# Mutating a Minibinder Against a Bacterial SH3 Domain Protein

The target is a bacterial SH3 domain protein from Streptomyces.

Target sequence: MLGRNTKRTLALTGASAALLGAALMSSAPATADTAVVAWTHGKVHAGPALGERVVSHVNNGYSYNGQCWLEGDLVNDKGISNRNWVRLKLNSGGIGYVSAIYLKGNDKGNVPNHC

Starting binder sequence: DPDESYEFYDDDGNGAKIDLYIDGDEAYIIIAIRKKDDEDAPWNYIESVDIVELSEAEERFDELIEIAKEKLAALQ

Co-folded model of the target and the binder:
Amino acid sequence: MLGRNTKRTLALTGASAALLGAALMSSAPATADTAVVAWTHGKVHAGPALGERVVSHVNNGYSYNGQCWLEGDLVNDKGISNRNWVRLKLNSGGIGYVSAIYLKGNDKGNVPNHC
Amino acid sequence: DPDESYEFYDDDGNGAKIDLYIDGDEAYIIIAIRKKDDEDAPWNYIESVDIVELSEAEERFDELIEIAKEKLAALQ
């Protein structure tokens, strides 16, 4: 049989870890994102404030990657009022913030981690 | 409640959906994917695109259908 796969880019792992020990805060344990589901339309902003640029949208029935929650501007809409926002990891690789009032679940969109 | 919606599936049953929302003078499109094993699950958001000129919403919608086909194919 021929050489099954000639390729081998065996990368070198010269990964040097030369001294990771110095990189103190990089060792935080990875926390899984929480799937959050919107129940109505909400604008996703570049920061947790209504005056920040709109970078995306949530709407009923879609799920998003919620990283953590934090307090920001008070949002009063649809008879609900809340200062909690959820930071979303967007599929473009960027970050966005949406008021938790537009998310199903508790007053933090069921996101457990505080930012 | 999208104003226009297009949904399609690959041969394995994975789906893509493109929804257009028009709210006054603003419009935006959401593209989402759902794997076959999650048929009852919410659609997983992929991208949202704002429509600057409302009169171009339909053309932009058609363009984004092709993007959604590419993203669905990339799941394989």
């Amino acid at each position: 049989m021929l050489g099954r796969n000639t390729k081998r880019t065996l990368a070198l792992t010269g990964a040097s870890a030369a001294l990771l020990g110095a990189a103190l805060m990089s060792s935080a344990p990875a926390t899984a994102d929480t799937a959050v589901v919107a129940w109505t339309h909400g604008k996703v902003h570049a920061g947790p404030a209504l005056g920040e640029r709109v970078v995306s949208h949530v709407n009923n029935g879609y799920s998003y990657n919620g990283q953590c929650w934090l307090e920001g501007d008070l949002v009063n809409d649809k008879g609900i009022s809340n200062r909690n926002w959820v930071r979303l990891k967007l599929n473009s690789g960027g970050i966005g913030y949406v008021s938790a009032i537009y998310l199903k679940g508790n007053d933090k969109g069921n996101v457990p981690n505080h930012c | 409640d999208p104003d226009e919606s297009y949904e399609f599936y690959d041969d394995d049953g994975n789906g893509a959906k493109i929804d257009l929302y028009i709210d006054g003078d603003e419009a935006y499109i959401i593209i989402a994917i759902r794997k076959k094993d999650d048929e009852d699950a919410p659609w997983n958001y992929i991208e949202s695109v704002d429509i600057v000129e409302l009169s171009e919403a339909e053309e932009r919608f058609d363009e984004l259908i092709e993007i959604a086909k590419e993203k669905l194919a990339a799941l394989q």

Nothing here was measured: the structures are computed models, and each change in binding reflects how a structure prediction model scored that variant's interface.

## 1. Ile30 to Val and Ser48 to Arg

The first mutant changed Ile30 to Val in strand 3 of the binder and Ser48 to Arg in strand 4. It scored far below the starting design, which remained the running best. In that design, Ile30 lay against the target's Tyr62 and Ser48 against the target's Ser56. The mutant's placement could not be modelled reliably, so its own contacts are unknown. Arg is much larger than Ser and carries a charge, which may have disturbed a close fit, but the trial does not separate the two mutations.

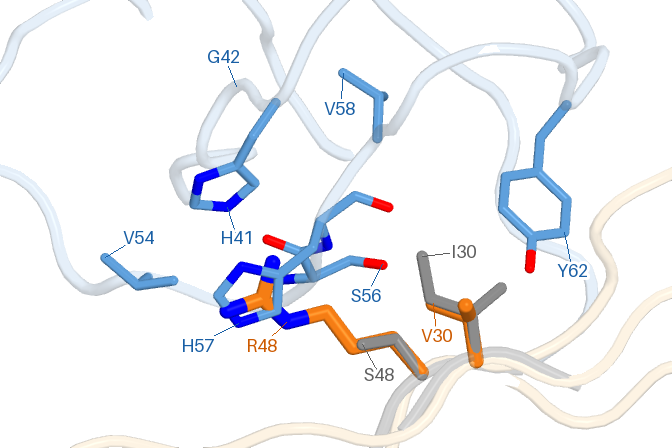
Ile30 to Val and Ser48 to Arg near the target's Tyr62 and Ser56, with the old side chains in gray, the new ones in orange and the target's residues in blue. Throughout, dashed lines are the polar contacts of just the one model drawn; some don't hold up in repeat predictions, and the text doesn't count them.

## 2. Asp19 to Glu and Tyr28 to Phe

Next came Asp19 to Glu in strand 2, together with Tyr28 to Phe in strand 3. Computed binding went down, and the starting design was kept. There, Asp19 hydrogen-bonded to the target's Tyr62 and rested against it, while Tyr28 hydrogen-bonded to the target's His41 and Asn59 and sat against His41 and His57. No dependable pose emerged for the mutant. Phe keeps the aromatic ring but lacks the hydroxyl, so lost hydrogen bonding at position 28 is a plausible contributor, alongside any effect of the longer Glu.

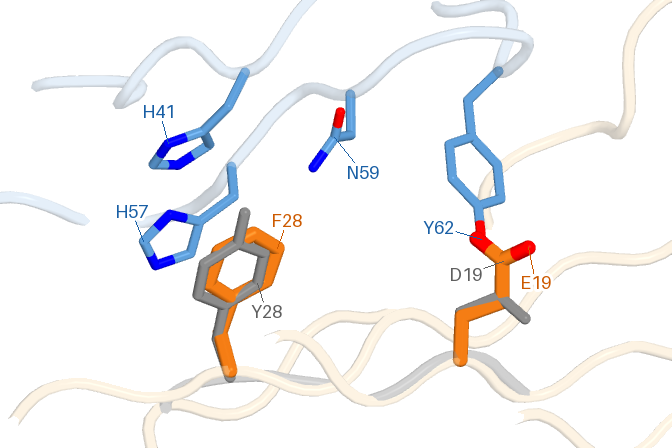
Asp19 to Glu and Tyr28 to Phe, shown with the target's His41, His57, Asn59 and Tyr62.

## 3. Pro42 to Val and Tyr45 to Val

This mutant placed Val at two positions: Pro42, in a loop, and Tyr45, in strand 4. By the model, it was far less likely to bind, and the running best did not change. Pro42 had been in contact with the target's Val37. Tyr45 had hydrogen-bonded to Ser56, lain against Tyr64, paired backbone to backbone with Ser63 and used its own backbone to hydrogen-bond to Asn91, all on the target. With no trustworthy pose for the mutant, the contacts cannot show which mutation did the harm, or how.

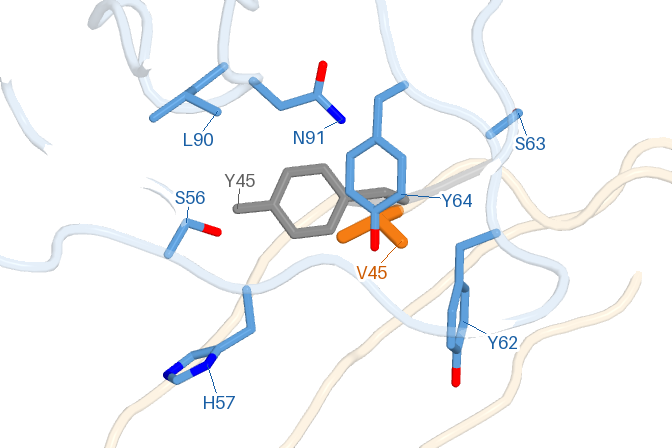
Tyr45 to Val, with the target's Ser56, Ser63, Tyr64 and Asn91 among the residues drawn.

## 4. Asn44 to Val and Tyr45 to Ala

Two neighbors in strand 4 changed here: Asn44 to Val and Tyr45 to Ala. The mutant scored above the starting design and became the running best. Asn44 had hydrogen-bonded to the target's Ser63, which Val44 only brushed. Ala45 gave up Tyr45's hydrogen bonds to Ser56 and Asn91 but kept the backbone pairing with Ser63, and it touched both Tyr62 and Tyr64. The binder shifted, bringing Ile46 against Asn91 and costing Trp43 its backbone pairing with Gly61. A small side chain at position 45 may suit the space beside the target's two tyrosines, though Val44 could share the credit.

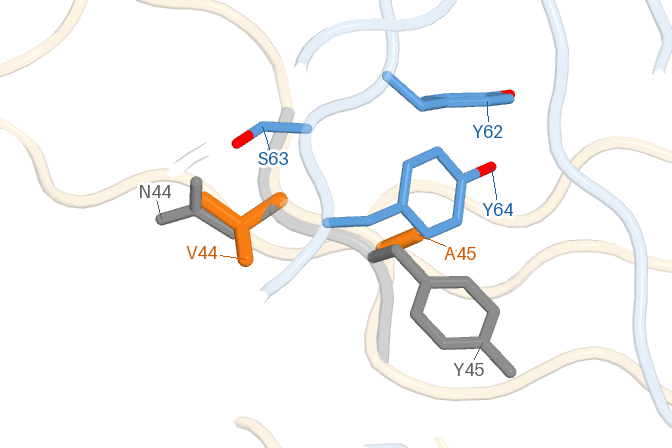
Asn44 to Val and Tyr45 to Ala beside the target's Tyr62, Ser63 and Tyr64.

## 5. Ile46 to Val and Ile51 to His

Both mutations replaced an isoleucine: Ile46 to Val in strand 4 and Ile51 to His in the loop after it. The pair was expected to help, and the mutant became the running best. Val46 made only slight contact with the target's Asn91. Ile51 had no steady contact, whereas the side chain of His51 hydrogen-bonded to the backbone of the target's Val54.

As the pose moved, Asp23 reached His57, Pro42 reached Ser63, and the backbone of Ala45 hydrogen-bonded to Asn91. Against that, Glu26 lost its salt bridge with Lys43, Tyr28 its packing against His41, and Ser48 its packing against Ser56. The gain may owe something to the polar His, which can hydrogen-bond where Ile cannot.

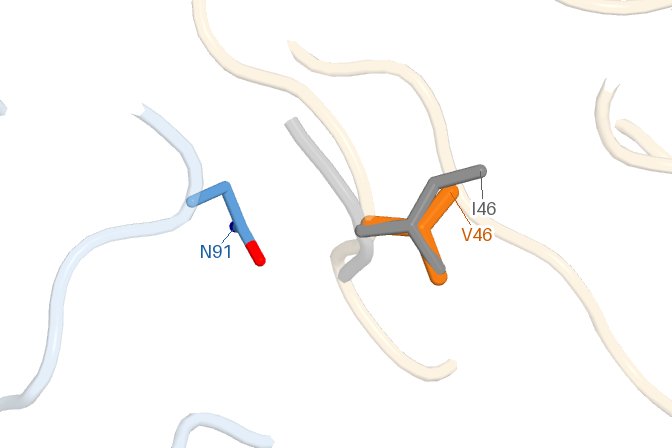
Ile46 to Val beside the target's Asn91.

## 6. Glu7 to Asn and Tyr28 to His

Glu7 to Asn, in strand 1, was tried along with Tyr28 to His. Computed binding dropped sharply, so the mutant was set aside. Residue 7 had no steady contact with the target before or after. His28 still lay against the target's His57 and hydrogen-bonded to Asn59, but the hydrogen bond to His41 was gone. Ile30 gained contact with Asn59, while Asp23 lost His57. The missing hydrogen bond at position 28 is a reasonable suspect, although Glu7 to Asn is not excluded.

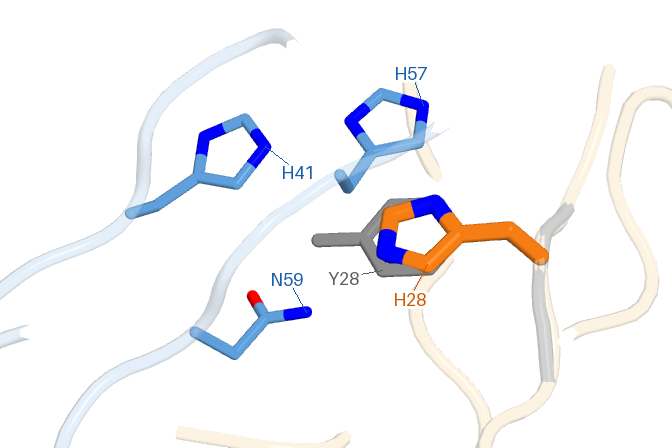
Tyr28 to His, with the target's His41, His57 and Asn59.

## 7. Ser5 to Lys and Tyr28 to Phe

Here Ser5 to Lys, in strand 1, accompanied Tyr28 to Phe. The mutant scored far below the running best, which stayed in place. Ser5 had grazed the target's Arg4, Asn5 and Thr6; Lys5 made no steady contact. Phe28 lay against His41 and His57 but formed neither of Tyr28's hydrogen bonds, to His41 and Asn59. Tyr21 gained a hydrogen bond to Tyr62, while Asp23 lost His57 and Pro42 lost Ser63. Ring contact alone may not be enough at position 28, though Lys5 could also have contributed.

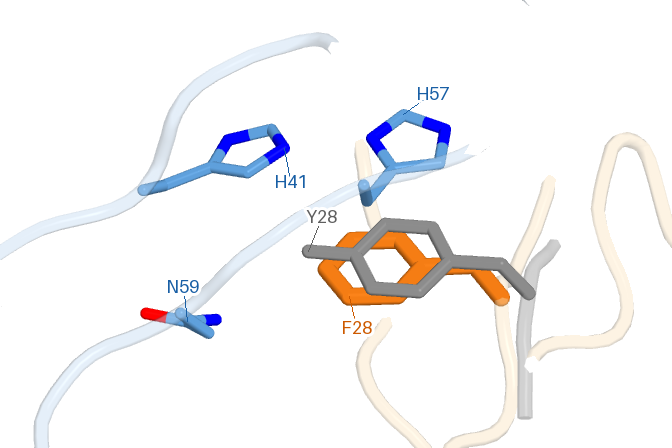
Tyr28 to Phe, with the target's His41, His57 and Asn59.

## 8. Lys17 to Tyr and Tyr21 to Thr

Two strand 2 residues changed: Lys17 to Tyr and Tyr21 to Thr. Together they were expected to hurt binding badly, and the running best was unchanged. In it, Lys17 rested against the target's Tyr62 and Tyr21 against Asn59. The mutant had no pose firm enough to read. Thr is much smaller than Tyr and has no aromatic ring, so it probably covers Asn59 less well, but the new Tyr17 may have mattered too.

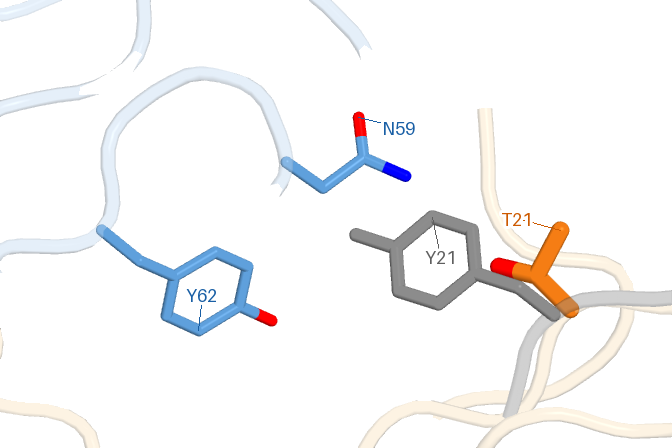
Tyr21 to Thr near the target's Asn59 and Tyr62.

## 9. Glu4 to Ile and Val44 to Asn

This mutant combined Glu4 to Ile, in strand 1, with Val44 to Asn, which restored the starting residue at position 44. It was less likely to bind, by the model, and was not carried forward. Glu4 had only skimmed the target's Thr6, and Ile4 had no steady contact. At position 44, both Val and Asn touched Ser63 lightly. Contacts this slight do not explain the decline.

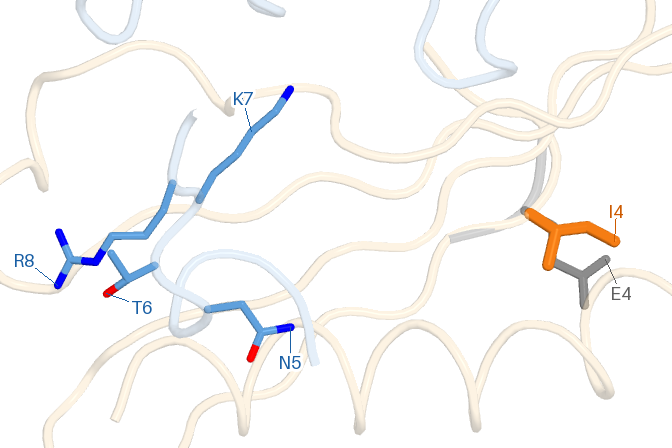
Glu4 to Ile near the target's Asn5, Thr6, Lys7 and Arg8.

## 10. Tyr21 to Phe and His51 to Ile

Tyr21 to Phe was paired with His51 to Ile, the latter a return to the starting residue. Computed binding went down steeply, and the running best held. Phe21 still lay against the target's Asn59, but Ile51 lost the hydrogen bond to the backbone of Val54.

The pose also shifted. Tyr28 regained His41, Ala45 met Tyr62, and the backbone of Val46 took up a hydrogen bond to Asn91 as that of Ala45 lost its own. Asp23 lost His57 and Pro42 lost Ser63. Ile's nonpolar side chain cannot hydrogen-bond, which may account for part of the fall.

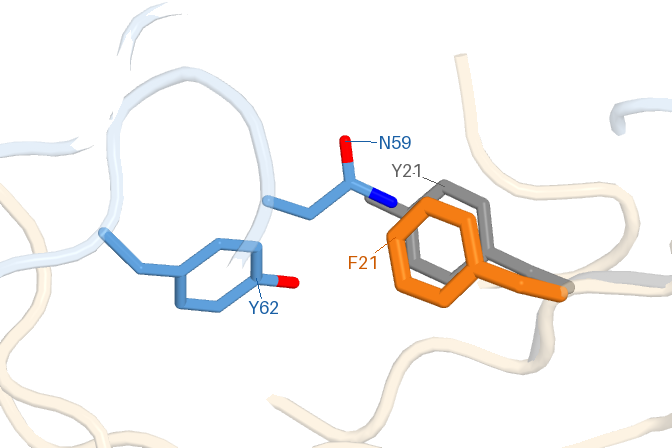
Tyr21 to Phe beside the target's Asn59 and Tyr62.

## 11. Val46 to Met and Glu47 to Asp

The next mutations were adjacent in strand 4: Val46 to Met and Glu47 to Asp. The mutant scored far below the running best and was dropped. The backbone of Met46 hydrogen-bonded to the target's Asn91, where Val46 had made only light contact. Asp47 grazed Asn91 and Ser92. Ala45 gained Tyr62, but Asp23 lost His57 and Asp50 lost its hydrogen bond to Ser56. Those losses may have counted, yet the mixed contacts do not account for so large a drop.

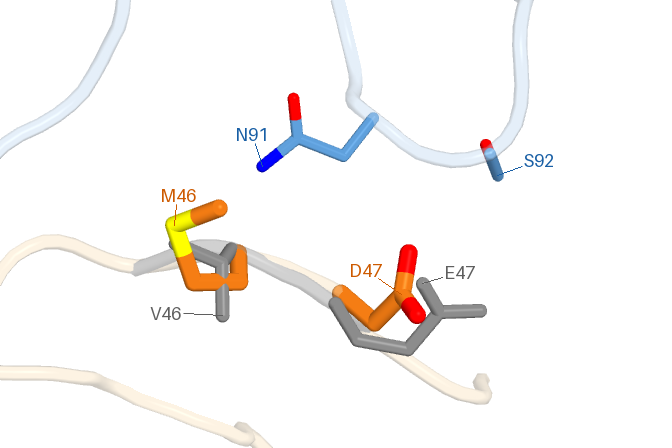
Val46 to Met and Glu47 to Asp near the target's Asn91 and Ser92.

## 12. Ala57 to Ser and Glu58 to Asp

Attention moved to the binder's helix, with Ala57 to Ser and Glu58 to Asp. Binding was predicted to weaken, and the running best remained. Neither original residue had steady contact with the target. In the mutant, Ser57 brushed the target's Arg4, while Asp58 lay against Met1 and formed a salt bridge with Arg4. The shifted pose thus gained contacts while its score fell, a result the contacts do not explain.

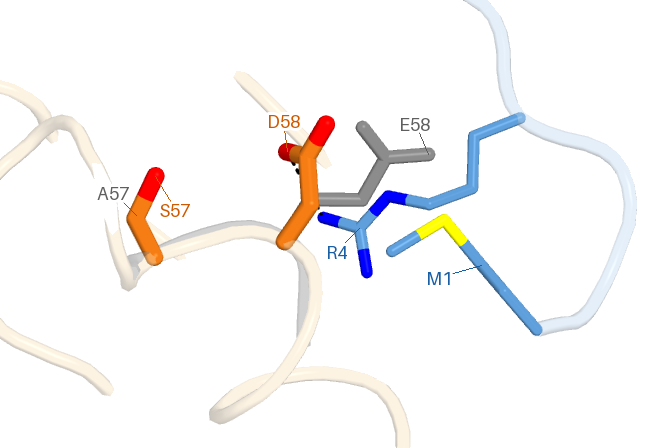
Ala57 to Ser and Glu58 to Asp near the target's Met1 and Arg4.

## 13. Ile30 to Pro and His51 to Asp

Ile30 to Pro, in strand 3, was tested with His51 to Asp. The mutant scored far below the running best, which was retained. Pro30 still rested against the target's Tyr62, but Asp51 had no steady contact, so the hydrogen bond to the backbone of Val54 disappeared. Asp19 no longer lay against Tyr62, nor Asp23 against His57. The lost hydrogen bond at position 51 may be part of the reason, though the effect of Pro30 cannot be separated from it.

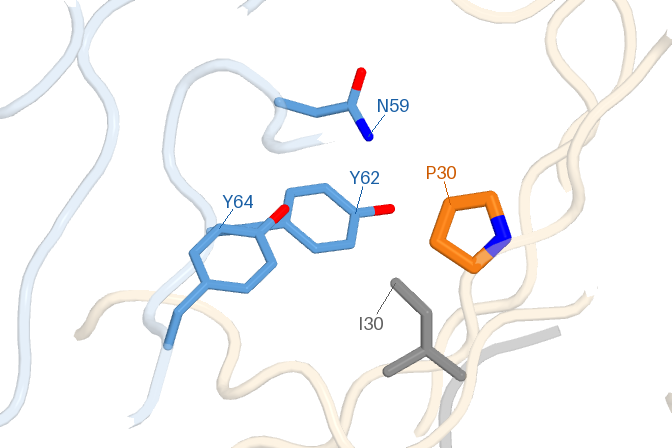
Ile30 to Pro near the target's Asn59, Tyr62 and Tyr64.

## 14. Asp23 to Phe and Trp43 to Asn

Here Asp23 to Phe, in strand 2, joined Trp43 to Asn, in strand 4. The pair was expected to hurt a great deal, and the running best stood. In it, Asp23 lay against the target's His57, while Trp43 covered Tyr62 and paired through its backbone with Ser63. No pose of the mutant could be relied on. Asn is small and polar and cannot replace the broad aromatic surface of Trp, which probably contributed; the charge lost at position 23 may have as well.

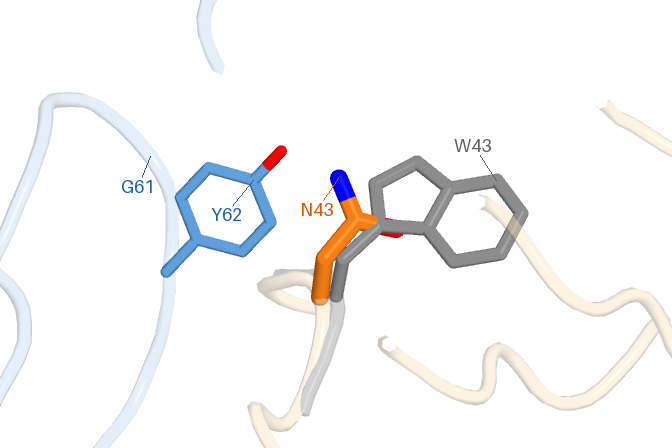
Trp43 to Asn beside the target's Gly61 and Tyr62.

## 15. Tyr9 to Phe and Pro42 to Phe

Two phenylalanines were introduced, by Tyr9 to Phe in strand 1 and Pro42 to Phe in the loop. Computed binding went down, and the mutant was not kept. Phe9 skimmed the target's Leu10, Ala11 and Leu12, where Tyr9 had made no steady contact. Phe42 stayed against Val37 but lost Ser63. The bulk of Phe may fit less well than compact Pro at position 42, though Phe9 was not tested separately.

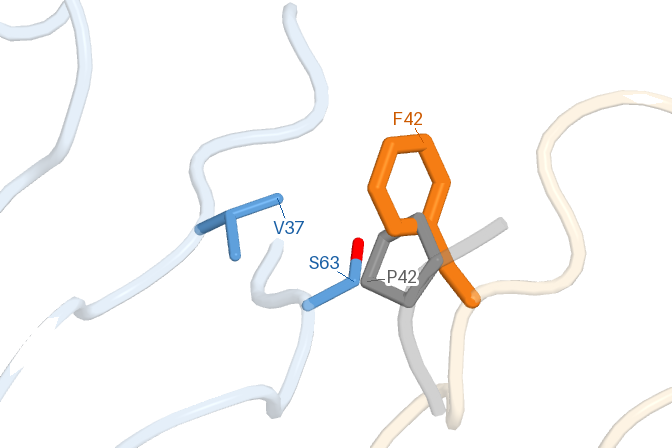
Pro42 to Phe near the target's Val37 and Ser63.

## 16. Tyr28 to Phe and Ser48 to Thr

Tyr28 to Phe was tried again, this time with Ser48 to Thr in strand 4. By the model, the mutant was far less likely to bind, and the running best stayed. Phe28 touched the target's His41 and His57 but again lost the hydrogen bonds to His41 and Asn59. Thr48, like Ser48, made only light contact.

Elsewhere, Tyr21 gained a hydrogen bond to Tyr62, Ala45 gained Tyr62, and the backbone of Val46 hydrogen-bonded to Asn91. Asp23 lost His57, and Asp50 lost all contact with Ser56. The missing hydroxyl of Tyr28 is again a likely factor, not a proven one.

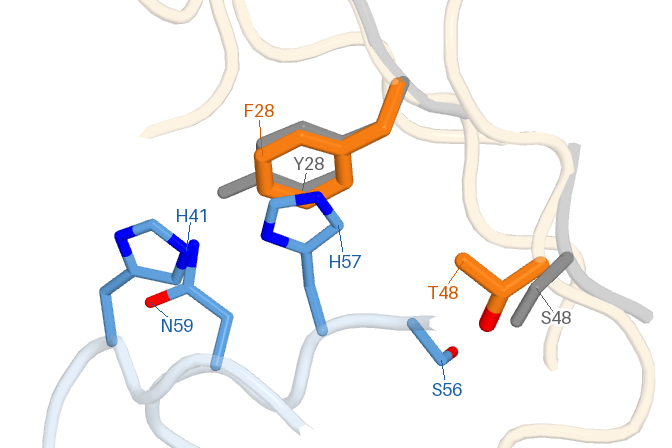
Tyr28 to Phe and Ser48 to Thr, with the target's His41, Ser56, His57 and Asn59.

## 17. Asp23 to Glu and Ala32 to Gly

This mutant lengthened one side chain and removed another, with Asp23 to Glu in strand 2 and Ala32 to Gly in strand 3. It scored far above its predecessor and became the running best. Asp23 had rested against the target's His57; Glu23 made light contact with His41, Lys43 and His57. Ala32 had lain against Tyr62, which Gly32 only grazed, while Ala45 gained contact with Tyr62. Glu keeps the negative charge, which may favor a place near the positive Lys43, but these modest contacts do not explain so large a gain.

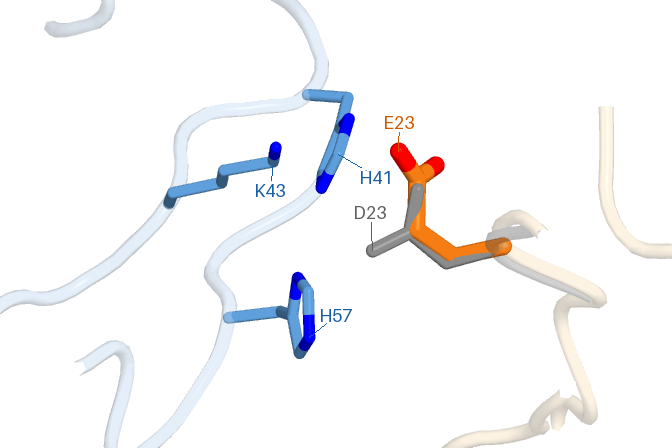
Asp23 to Glu near the target's His41, Lys43 and His57.

## 18. Asp11 to Glu and Asp50 to Asn

Asp11 to Glu, in a loop, was combined with Asp50 to Asn, in strand 4. The predicted score hardly moved, and the running best was retained. Glu11 paired by backbone with the target's Leu12, lay against Thr13 and Gly14, and hydrogen-bonded to the backbone of Gly14. Nearby, Glu4 formed salt bridges with Arg4 and Arg8, and Ser5 paired by backbone with Thr6.

Asn50 stayed against Ser56 but exchanged its hydrogen bond there for one to the backbone of Val55, and Ala45 lost Tyr62. Gains and losses may have offset each other; the contacts do not settle it.

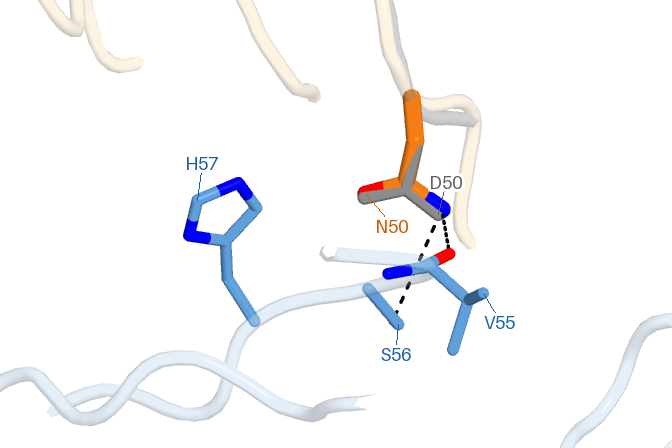
Asp50 to Asn near the target's Val55, Ser56 and His57.

## 19. Ile33 to Leu and Glu47 to Ala

The last mutant changed Ile33 to Leu in strand 3 and Glu47 to Ala in strand 4. It scored level with the running best and did not replace it. Residue 33 had no steady contact with the target in either form, and residue 47 only brushed Asn91 in both. With so little contact at stake, a flat result is unsurprising, and it suggests that the negative charge of Glu47 adds little.

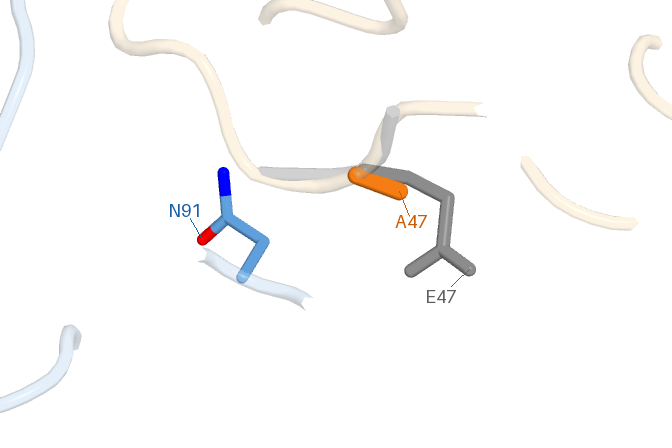
Glu47 to Ala beside the target's Asn91.

## The final design

The overall best was the mutant from trial 17. It differed from the start by Asp23 to Glu, Ala32 to Gly, Asn44 to Val, Tyr45 to Ala, Ile46 to Val and Ile51 to His, and its predicted binding was far better.

Final binder sequence: DPDESYEFYDDDGNGAKIDLYIEGDEAYIIIGIRKKDDEDAPWVAVESVDHVELSEAEERFDELIEIAKEKLAALQ

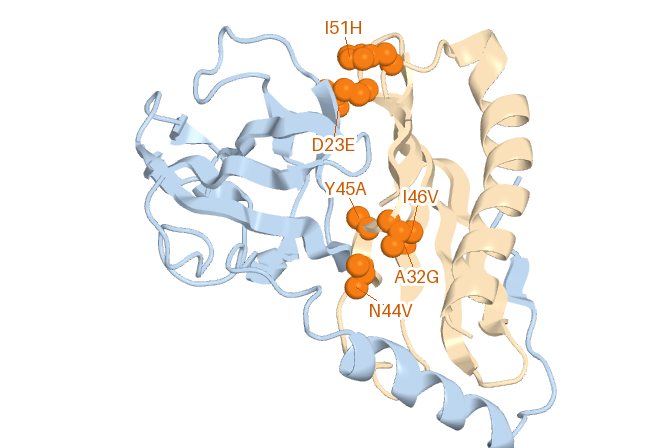
The whole final complex, with the target in pale blue, the binder in pale orange and the side chains that differ from the start as orange spheres.

## What this target wants from a binder

The predictions favor a binder that covers the target's Tyr62 and hydrogen-bonds around it. Most mutations were tested in pairs, so these lessons are leanings, not proofs.

Position 28 gives the most consistent one. Tyr offers both a ring for His57 and hydrogen bonds to His41 and Asn59; Phe in three mutants and His in one all scored lower. At position 21, Tyr is favored against Asn59, since mutants with Phe or Thr fell. Trp43 and Ile30 supply bulk against Tyr62, and every mutant that altered either one lost ground. Asp19 hydrogen-bonds to Tyr62, and its one replacement, Glu, came with a lower score.

Some positions seem to call for something small or compact. Ala45 fits beside Tyr62 and Tyr64, Gly32 arrived with the largest gain, and Pro42 was favored over Val and Phe in the pairs tried. Val46 did better than Met in its one comparison.

Polar groups appear useful where they have a partner. His51 reaches the backbone of Val54, and mutants with Ile or Asp there scored far lower. A negative charge suits position 23, near Lys43, with Glu in the best design. At position 50, Asp and Asn look interchangeable.

The predictions advise against trimming the aromatic residues at 21 and 43, removing the hydroxyl of Tyr28, or placing a large charged residue at 48. They also caution against counting contacts: new ones with the first residues of the target came with a lower score in one mutant and no change in another.